# Redesigning a helical minibinder against a GntR-type bacterial domain

The target's only histidine sits on a helix in the middle of this binding site, with leucines close by and charged residues around the edges. A binder here has to cover a greasy surface while coping with polar neighbours. The target is an HTH gntR-type domain-containing protein from Bacteria, and the chain shown may be one domain of it. Proteins of this family are typically transcription regulators that grip DNA through a helix-turn-helix.

Target sequence: MIQLNYRDARPIYEQVRDGLRHLVVTGALQAGDKLPSVRALASSLAINPNTIQRAYESLEQEGYLYTVAGKGSFAAPQADVNAARRDRLLREFDASAAELLFLGMTAGELAGRLEAAARQTVREERSYD

The binder is a 63-residue helical minibinder.

Starting sequence: MSEKERQILVILLLFIKASPPGKEEKAFEYLEDEERREFAKEYYKKYGVEEILKKGKEIFKSL

Predicted structure:
Amino acid sequence: MIQLNYRDARPIYEQVRDGLRHLVVTGALQAGDKLPSVRALASSLAINPNTIQRAYESLEQEGYLYTVAGKGSFAAPQADVNAARRDRLLREFDASAAELLFLGMTAGELAGRLEAAARQTVREERSYD
Amino acid sequence: MSEKERQILVILLLFIKASPPGKEEKAFEYLEDEERREFAKEYYKKYGVEEILKKGKEIFKSL
Repeated sequence: MIQLNYRDARPIYEQVRDGLRHLVVTGALQAGDKLPSVRALASSLAINPNTIQRAYESLEQEGYLYTVAGKGSFAAPQADVNAARRDRLLREFDASAAELLFLGMTAGELAGRLEAAARQTVREERSYD
Repeated sequence: MSEKERQILVILLLFIKASPPGKEEKAFEYLEDEERREFAKEYYKKYGVEEILKKGKEIFKSL
């Protein structure tokens, strides 16, 4: 049975969701691999099936899984997984940028930070000469 | 391998990467009782993290 990890304050369904996402992102579950049924995985982990169902639904909405009626849930193609990761990061970037603007940063200051980050990346690549 | 032992390896599969690098034993905290944690510790000591992931993945896919 899974118990709440003291160092992991997230709800159990988020912990399960994030673990499954990691399997897909790292390729431990390859594109087209069939995931266990909600009931089978819930039984294996000794947790409420609704927790697994919620995790699967969230991952499908995020683009990491797809469902085929009558056949189950499957890991999404790698290109779709990569696109989902990019879209998620861009949404998080936009949200963070909006909050910084609200807190008083200017768009010019944000652009400067991005330019500085880009120069750091280029400088690191040149150090491989 | 018993069904309990298979369950342990699936739990470890899902949560071992939630731990910092080099601290994979933190995943044992997801196991409810000491008997399960002792199996995980013995398995980890004997076979290492890569074998846990390999076997856990085999079991996960067979569900």

Nobody has measured these affinities: the structures and the outcomes below are all computed.

In the starting model, helix 1 of the binder supplies much of the contact. Its Leu13 and Leu14 meet target Leu23, Leu14 also reaches target Leu20 and Leu45, and Lys17 lies against target His22. From helix 4, binder Phe60 sits among target Leu20, Leu29, Leu35, Pro36 and Leu41, while Lys61 pairs with target Asp33. Each step below changes the parent sequence, meaning the best design so far.

## F15Y

F15Y is predicted to weaken binding. The parent sequence stays as it was.

Position 15 is on the binder's helix 1. Phe15 rests against target Ile2, Gln15 and Val16. Tyr15 keeps Ile2 and Gln15 but loses Val16. Tyrosine is phenylalanine plus a hydroxyl, so the likely problem is a polar group added where the ring had hydrophobic company.

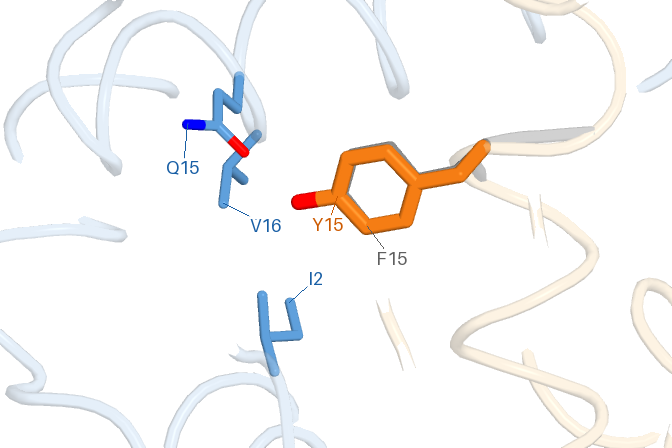
Close-up of F15Y, with the old side chain in gray, the new one in orange and target residues Ile2, Gln15 and Val16 in blue; the old binder is laid onto the new pose. These views use one predicted model apiece and draw its polar contacts as dashes; the text goes by what most predictions agree on, which may be fewer bonds.

## K17Y/K23E

Entry for the K17Y/K23E variant of this binder. Predicted verdict: improved binder. It becomes the new parent sequence.

Lys17, near the end of helix 1, lies against target His22. Tyr17 turns to target Leu23 and Thr26 instead. Position 23 is in a loop and has no steady target contact as either lysine or glutamate. Elsewhere, binder Glu29 gains a salt bridge with target Arg7, and Phe60 adds contact with target Leu23.

An aromatic ring probably suits the surface around Leu23 better than a charged lysine does. The two mutations arrive together, though, so the gain can't be assigned to either one.

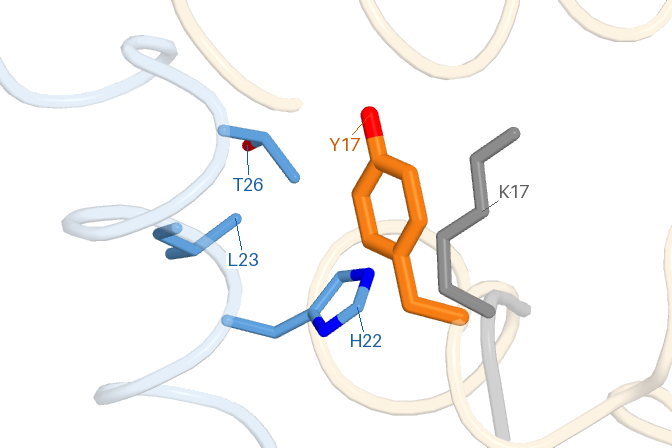
Close-up of K17Y, with target residues His22, Leu23 and Thr26.

## L14W

Against the target, the L14W variant is predicted to perform far worse than the parent sequence, which is kept.

Leu14 is on helix 1, against target Leu20, Leu23 and Leu45. With tryptophan there, the model can't place the binder reliably, so there are no new contacts to interpret. Both side chains are largely hydrophobic, which makes size the likelier issue: tryptophan is much bulkier than leucine.

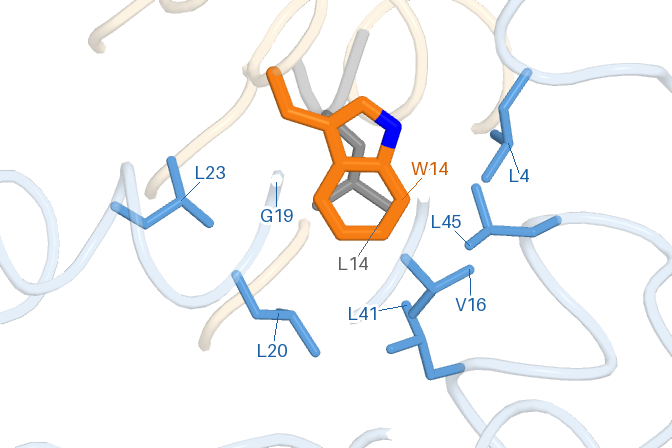
Close-up of L14W, with target residues Leu4, Val16, Gly19, Leu20, Leu23, Leu41 and Leu45.

## K61L

With K61L in place, predicted binding to the target is stronger than for the parent sequence, so this mutation is carried forward.

Lys61, on helix 4, forms a salt bridge with target Asp33. Leu61 gives that up and makes only light contact with target Leu29, Asp33 and Lys34. Meanwhile binder Tyr17 shifts: it loses Leu23 but gains hydrogen bonds to target Arg10 and to the backbone of target Gln15, plus contact with Asp18. Phe60 loses its contact with Leu23.

It may be that a hydrophobic side chain is more at home beside Leu29 than a lysine is, but such light contacts explain the gain only partly.

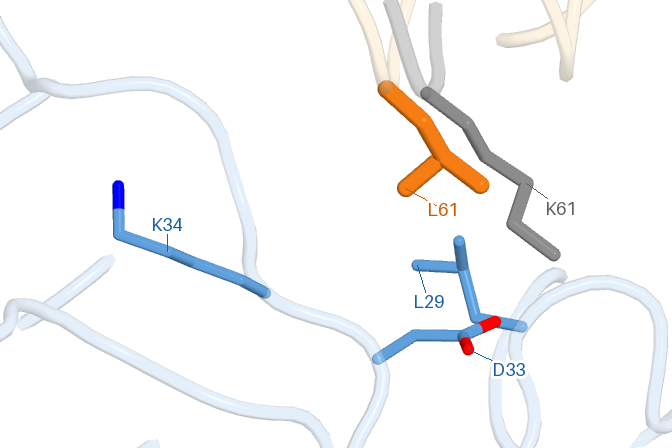
Close-up of K61L, with target residues Leu29, Asp33 and Lys34.

## I8T

With I8T, predicted binding weakens, and the parent sequence is unchanged.

Position 8 is on helix 1, yet neither isoleucine nor threonine has a steady contact with the target. The differences appear on helix 2 of the binder: the backbone of Glu29 loses its hydrogen bond to target Gln3, and Tyr30 loses its hydrogen bond to target Asp8. Lys26 also moves away from the like charge of target Arg7.

Threonine is more polar than isoleucine, which could disturb the binder itself, but the contacts don't show how that would reach helix 2.

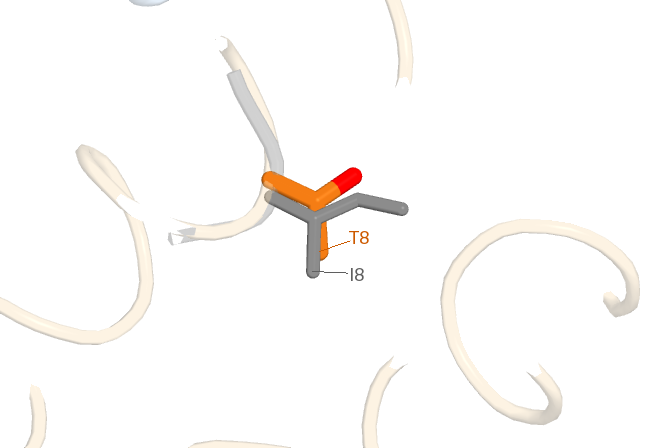
Close-up of I8T; no target residue is close enough to be drawn.

## Q7E/K26L

Q7E/K26L is predicted to weaken binding. The parent sequence carries on without it.

Gln7, on helix 1, has a side-chain hydrogen bond to the backbone of target Ser44 and also rests against that residue. Glu7 keeps the touch but loses the hydrogen bond. Lys26, on helix 2, sits close to the like charge of target Arg7. Leu26 removes that clash of charges and makes contact with Arg7.

The second change looks harmless on paper, so the lost hydrogen bond is the more obvious suspect. With both mutations made at once, that remains a guess.

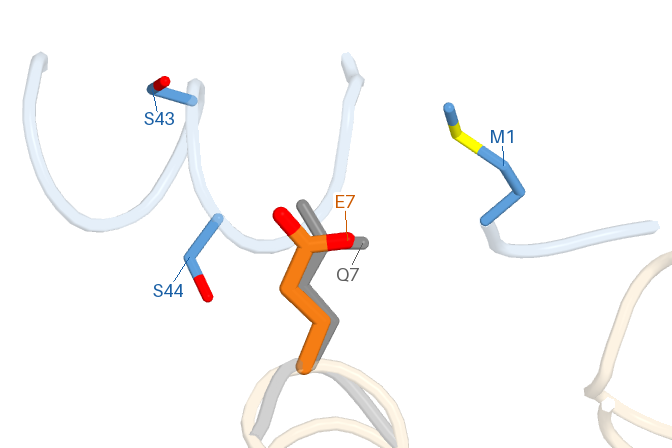
Close-up of Q7E, with target residues Met1, Ser43 and Ser44.

## L13I/Y30D

Entry for the L13I/Y30D variant of this binder. Predicted verdict: severely impaired binder. The parent sequence holds its place.

Leu13, on helix 1, touches target Leu23; Ile13 has no steady contact. Tyr30, on helix 2, shares a backbone hydrogen bond with target Gln3, touches target Asn5 and Asp8, and hydrogen-bonds to Asp8. Asp30 keeps none of this.

The whole pose shifts. Binder Gln7 loses its bond to Ser44, Phe15 loses Ile2, and Tyr17 trades Arg10 for Leu23 and a backbone hydrogen bond to His22. Aspartate has no aromatic ring and brings a negative charge towards Asp8, a plausible source of trouble, but the share owed to L13I is unknown.

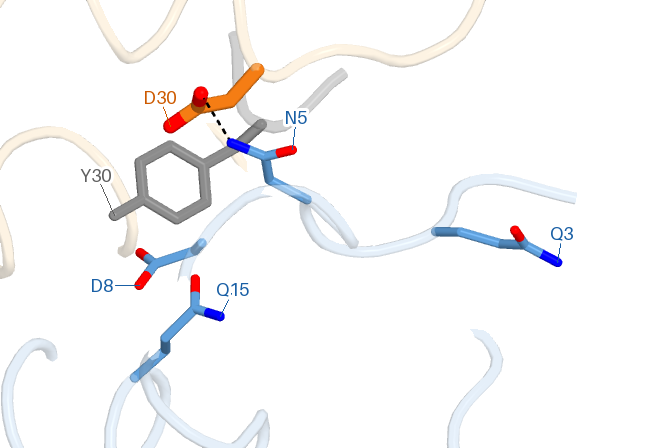
Close-up of Y30D, with target residues Gln3, Asn5, Asp8 and Gln15.

## A40G

Against the target, the A40G variant is predicted to perform worse than the parent sequence, which therefore stays.

Position 40 is on the binder's helix 3, and it has no steady target contact before or after. What changes is Tyr17, which loses its hydrogen bonds to target Arg10 and to the backbone of Gln15, along with its contact with Asp18. The contacts don't explain how a mutation at position 40 leads to that loss.

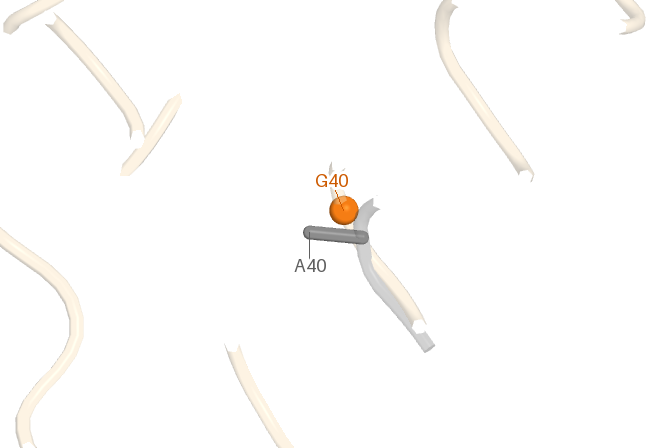
Close-up of A40G; no target residue is close enough to be drawn.

## Q7E/Y17K

With Q7E/Y17K in place, predicted binding to the target is weaker than for the parent sequence, and neither mutation is kept.

Glu7 again touches Ser44 without the hydrogen bond that Gln7 makes. Tyr17 has a broad set of contacts in this parent: hydrogen bonds to Arg10 and to the backbone of Gln15, and contact with Asp18, Gly19 and His22. Lys17 keeps only His22, gaining a backbone hydrogen bond to it. On helix 2, the backbone hydrogen bonds that Glu29, Tyr30 and Leu31 make with target Gln3 all disappear.

Lysine lacks the aromatic ring and carries the same charge as nearby Arg10, which may be why it fits less well. Q7E could also contribute.

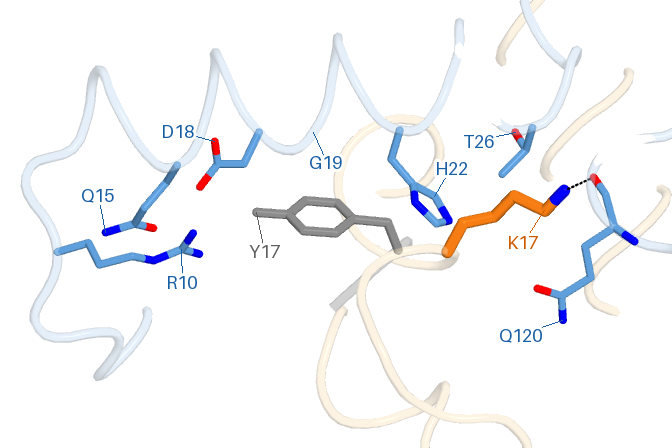
Close-up of Y17K, with target residues Arg10, Gln15, Asp18, Gly19, His22, Thr26 and Gln120.

## Y30H

With Y30H, predicted binding weakens. The parent sequence remains in use.

His30 keeps the shared backbone hydrogen bond with target Gln3 and adds a side-chain hydrogen bond to Gln3's backbone. It loses Tyr30's contacts with Asn5 and Asp8, including the hydrogen bond to Asp8. Tyr17 swings towards Leu23, Thr26 and Ala28, leaving Arg10, Gln15 and Asp18.

Histidine is aromatic but smaller and more polar than tyrosine, so it probably covers this patch less well. The extra hydrogen bond doesn't seem to make up for that.

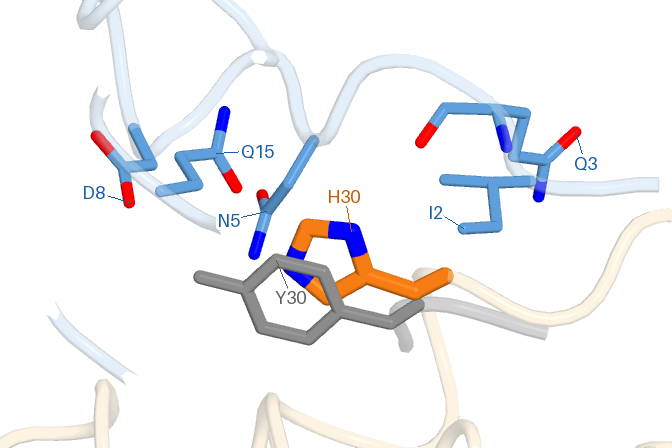
Close-up of Y30H, with target residues Ile2, Gln3, Asn5, Asp8 and Gln15.

## L63N

L63N is predicted to weaken binding drastically, so the parent sequence is retained.

Leu63 is the binder's last residue, in the loop after helix 4, where it meets target Pro36, Leu41 and Ser44. With asparagine, the model no longer settles on a trustworthy placement, so its contacts can't be read. The simplest inference is that a polar side chain is a poor replacement beside Pro36 and Leu41.

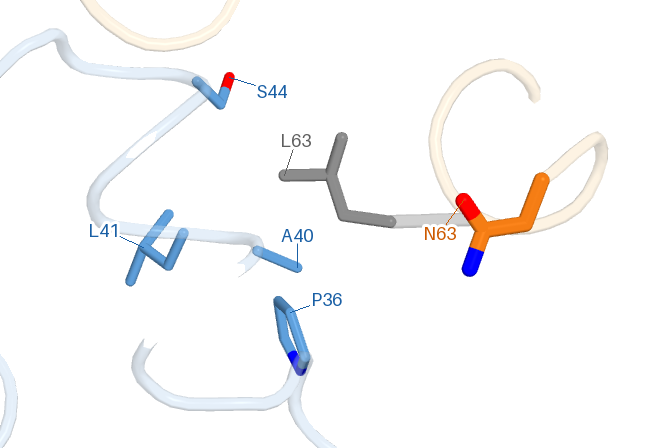
Close-up of L63N, the variant laid onto the earlier design's pose, with target residues Pro36, Ala40, Leu41 and Ser44.

## L14V

Entry for the L14V variant of this binder. Predicted verdict: improved binder. It becomes the parent sequence.

In this parent, Leu14 touches target Leu20 and Leu45. Val14 keeps only Leu45, so the mutated position itself makes less contact. The pose shifts around it: Ile11 now reaches Leu45, Phe15 regains Val16, and the backbone of Tyr17 hydrogen-bonds to His22. In exchange, Gln7 loses its bond to Ser44's backbone, and Tyr17 loses Arg10.

Valine is hydrophobic like leucine but smaller, which may let helix 1 settle better. That also fits the trouble with tryptophan here.

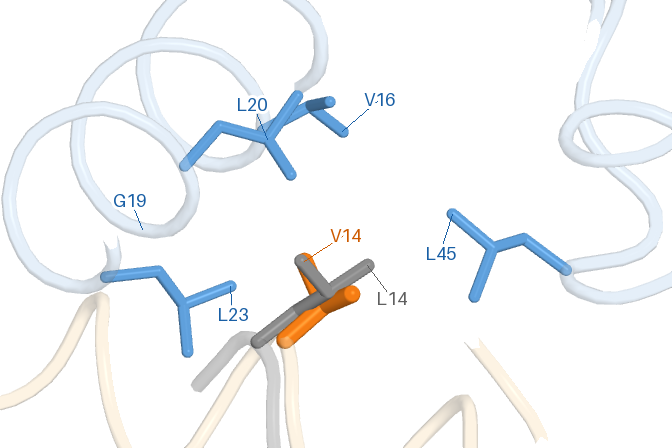
Close-up of L14V, with target residues Val16, Gly19, Leu20, Leu23 and Leu45.

## Q7E/A40G

Against the target, the Q7E/A40G variant is predicted to perform on par with the parent sequence, which is kept.

In the shifted pose, Gln7 only grazes target Ser43 and Ser44, and Glu7 only grazes Ser44. Position 40 still has no steady target contact. With no hydrogen bond left at position 7, there is little there to lose. A40G looked costly in the earlier parent, but no such cost shows here, so its effect seems to depend on the surrounding sequence.

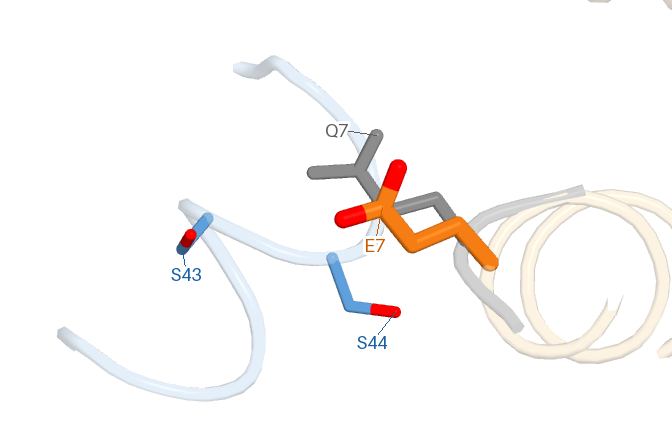
Close-up of Q7E, with target residues Ser43 and Ser44.

## Q7E

With Q7E in place, predicted binding to the target is about the same as for the parent sequence, and the parent doesn't change.

This step tests position 7 alone. Glu7 retains a faint touch on Ser44, and Tyr17 picks up a hydrogen bond to target Glu124. A side chain that hardly meets the target probably has little influence, whether neutral or charged.

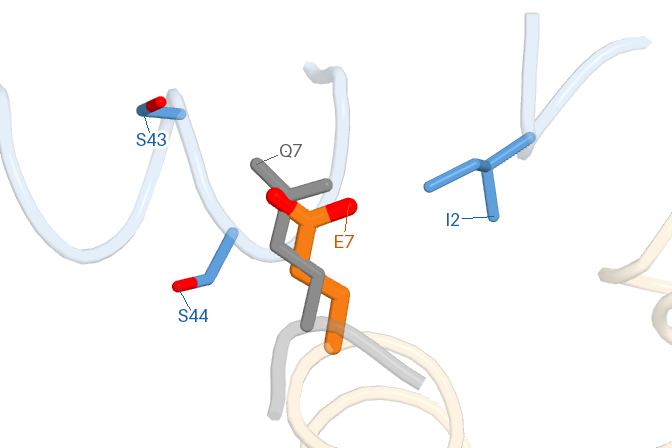
Close-up of Q7E, with target residues Ile2, Ser43 and Ser44.

## I11F

With I11F, predicted binding weakens sharply, leaving the parent sequence in place.

Ile11, on helix 1, sits against target Leu45. Phe11 has only a marginal contact there, and the pose shifts. Phe15 moves onto Leu45, Val14 loses it, and Tyr17 gives up Gly19 and its backbone hydrogen bond to His22. Phenylalanine is hydrophobic too, so its larger size is the likelier difficulty.

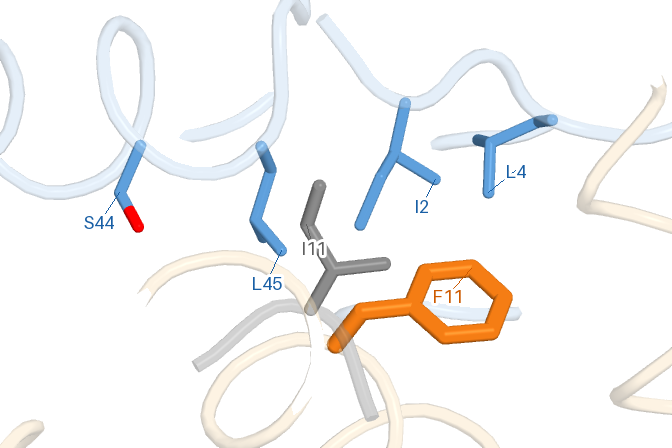
Close-up of I11F, with target residues Ile2, Leu4, Ser44 and Leu45.

## P21N/L63K

P21N/L63K is predicted to weaken binding severely. The parent sequence is kept.

Pro21 is in a loop without steady target contact, while Leu63 rests against target Pro36. The variant has no reliable placement, so neither new side chain can be interpreted. Lysine puts a charge where leucine met a hydrophobic residue, which may be part of the problem, but P21N could matter as well.

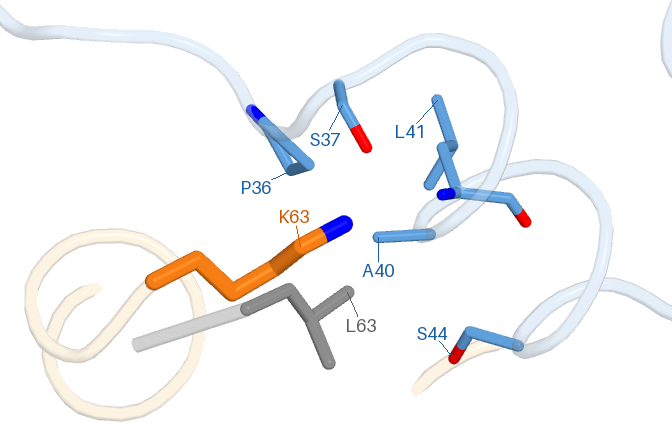
Close-up of L63K, the variant laid onto the earlier design's pose, with target residues Pro36, Ser37, Ala40, Leu41 and Ser44.

## The resulting design

The best design overall is the L14V parent, which carries K17Y, K23E, K61L and L14V. It is predicted to bind far better than the starting sequence.

Final sequence: MSEKERQILVILLVFIYASPPGEEEKAFEYLEDEERREFAKEYYKKYGVEEILKKGKEIFLSL

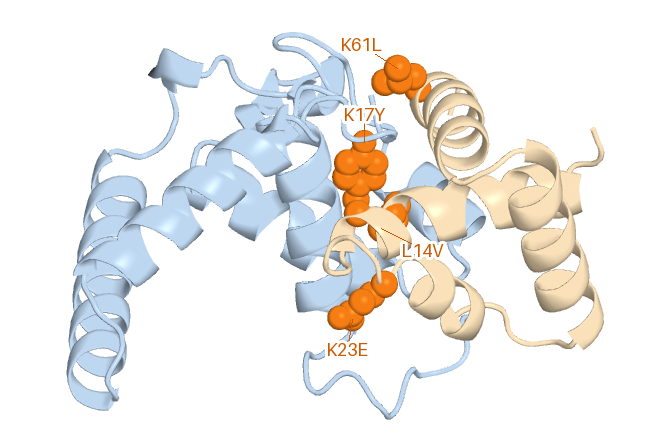
The whole final complex, with the target in pale blue, the binder in pale orange and the side chains that differ from the start as orange spheres.

## What this target wants from a binder

The predictions favor a snug, hydrophobic helix 1. Positions 11 and 14 both meet Leu45 and appear to want compact aliphatic side chains: isoleucine at 11 and valine at 14, with phenylalanine and tryptophan respectively faring much worse. Leucine at 13 meets Leu23, though its importance was never isolated. Position 15 favors phenylalanine over tyrosine.

Position 17 favors tyrosine over lysine. Swaps in both directions agree, although each came with a second mutation. In the final model, Tyr17 touches Gly19, His22, Leu23 and Thr26. Position 30 also favors tyrosine: histidine alone is worse, and aspartate appears in a badly weakened pair.

On helix 4, Phe60 fills the pocket formed by Leu20, Leu29, Leu35, Pro36 and Leu41, and Lys57 contacts Ala28. Neither was varied, so their value is inferred from contacts alone. Leucine at 61 is favored over lysine despite the lost salt bridge with Asp33, and leucine at 63 looks far safer than a polar or charged residue.

The things to avoid are oversized side chains facing Leu45 and polar ones beside Pro36. Position 7 tolerates glutamate in the final design, while position 8 shows that a residue without target contact can still matter.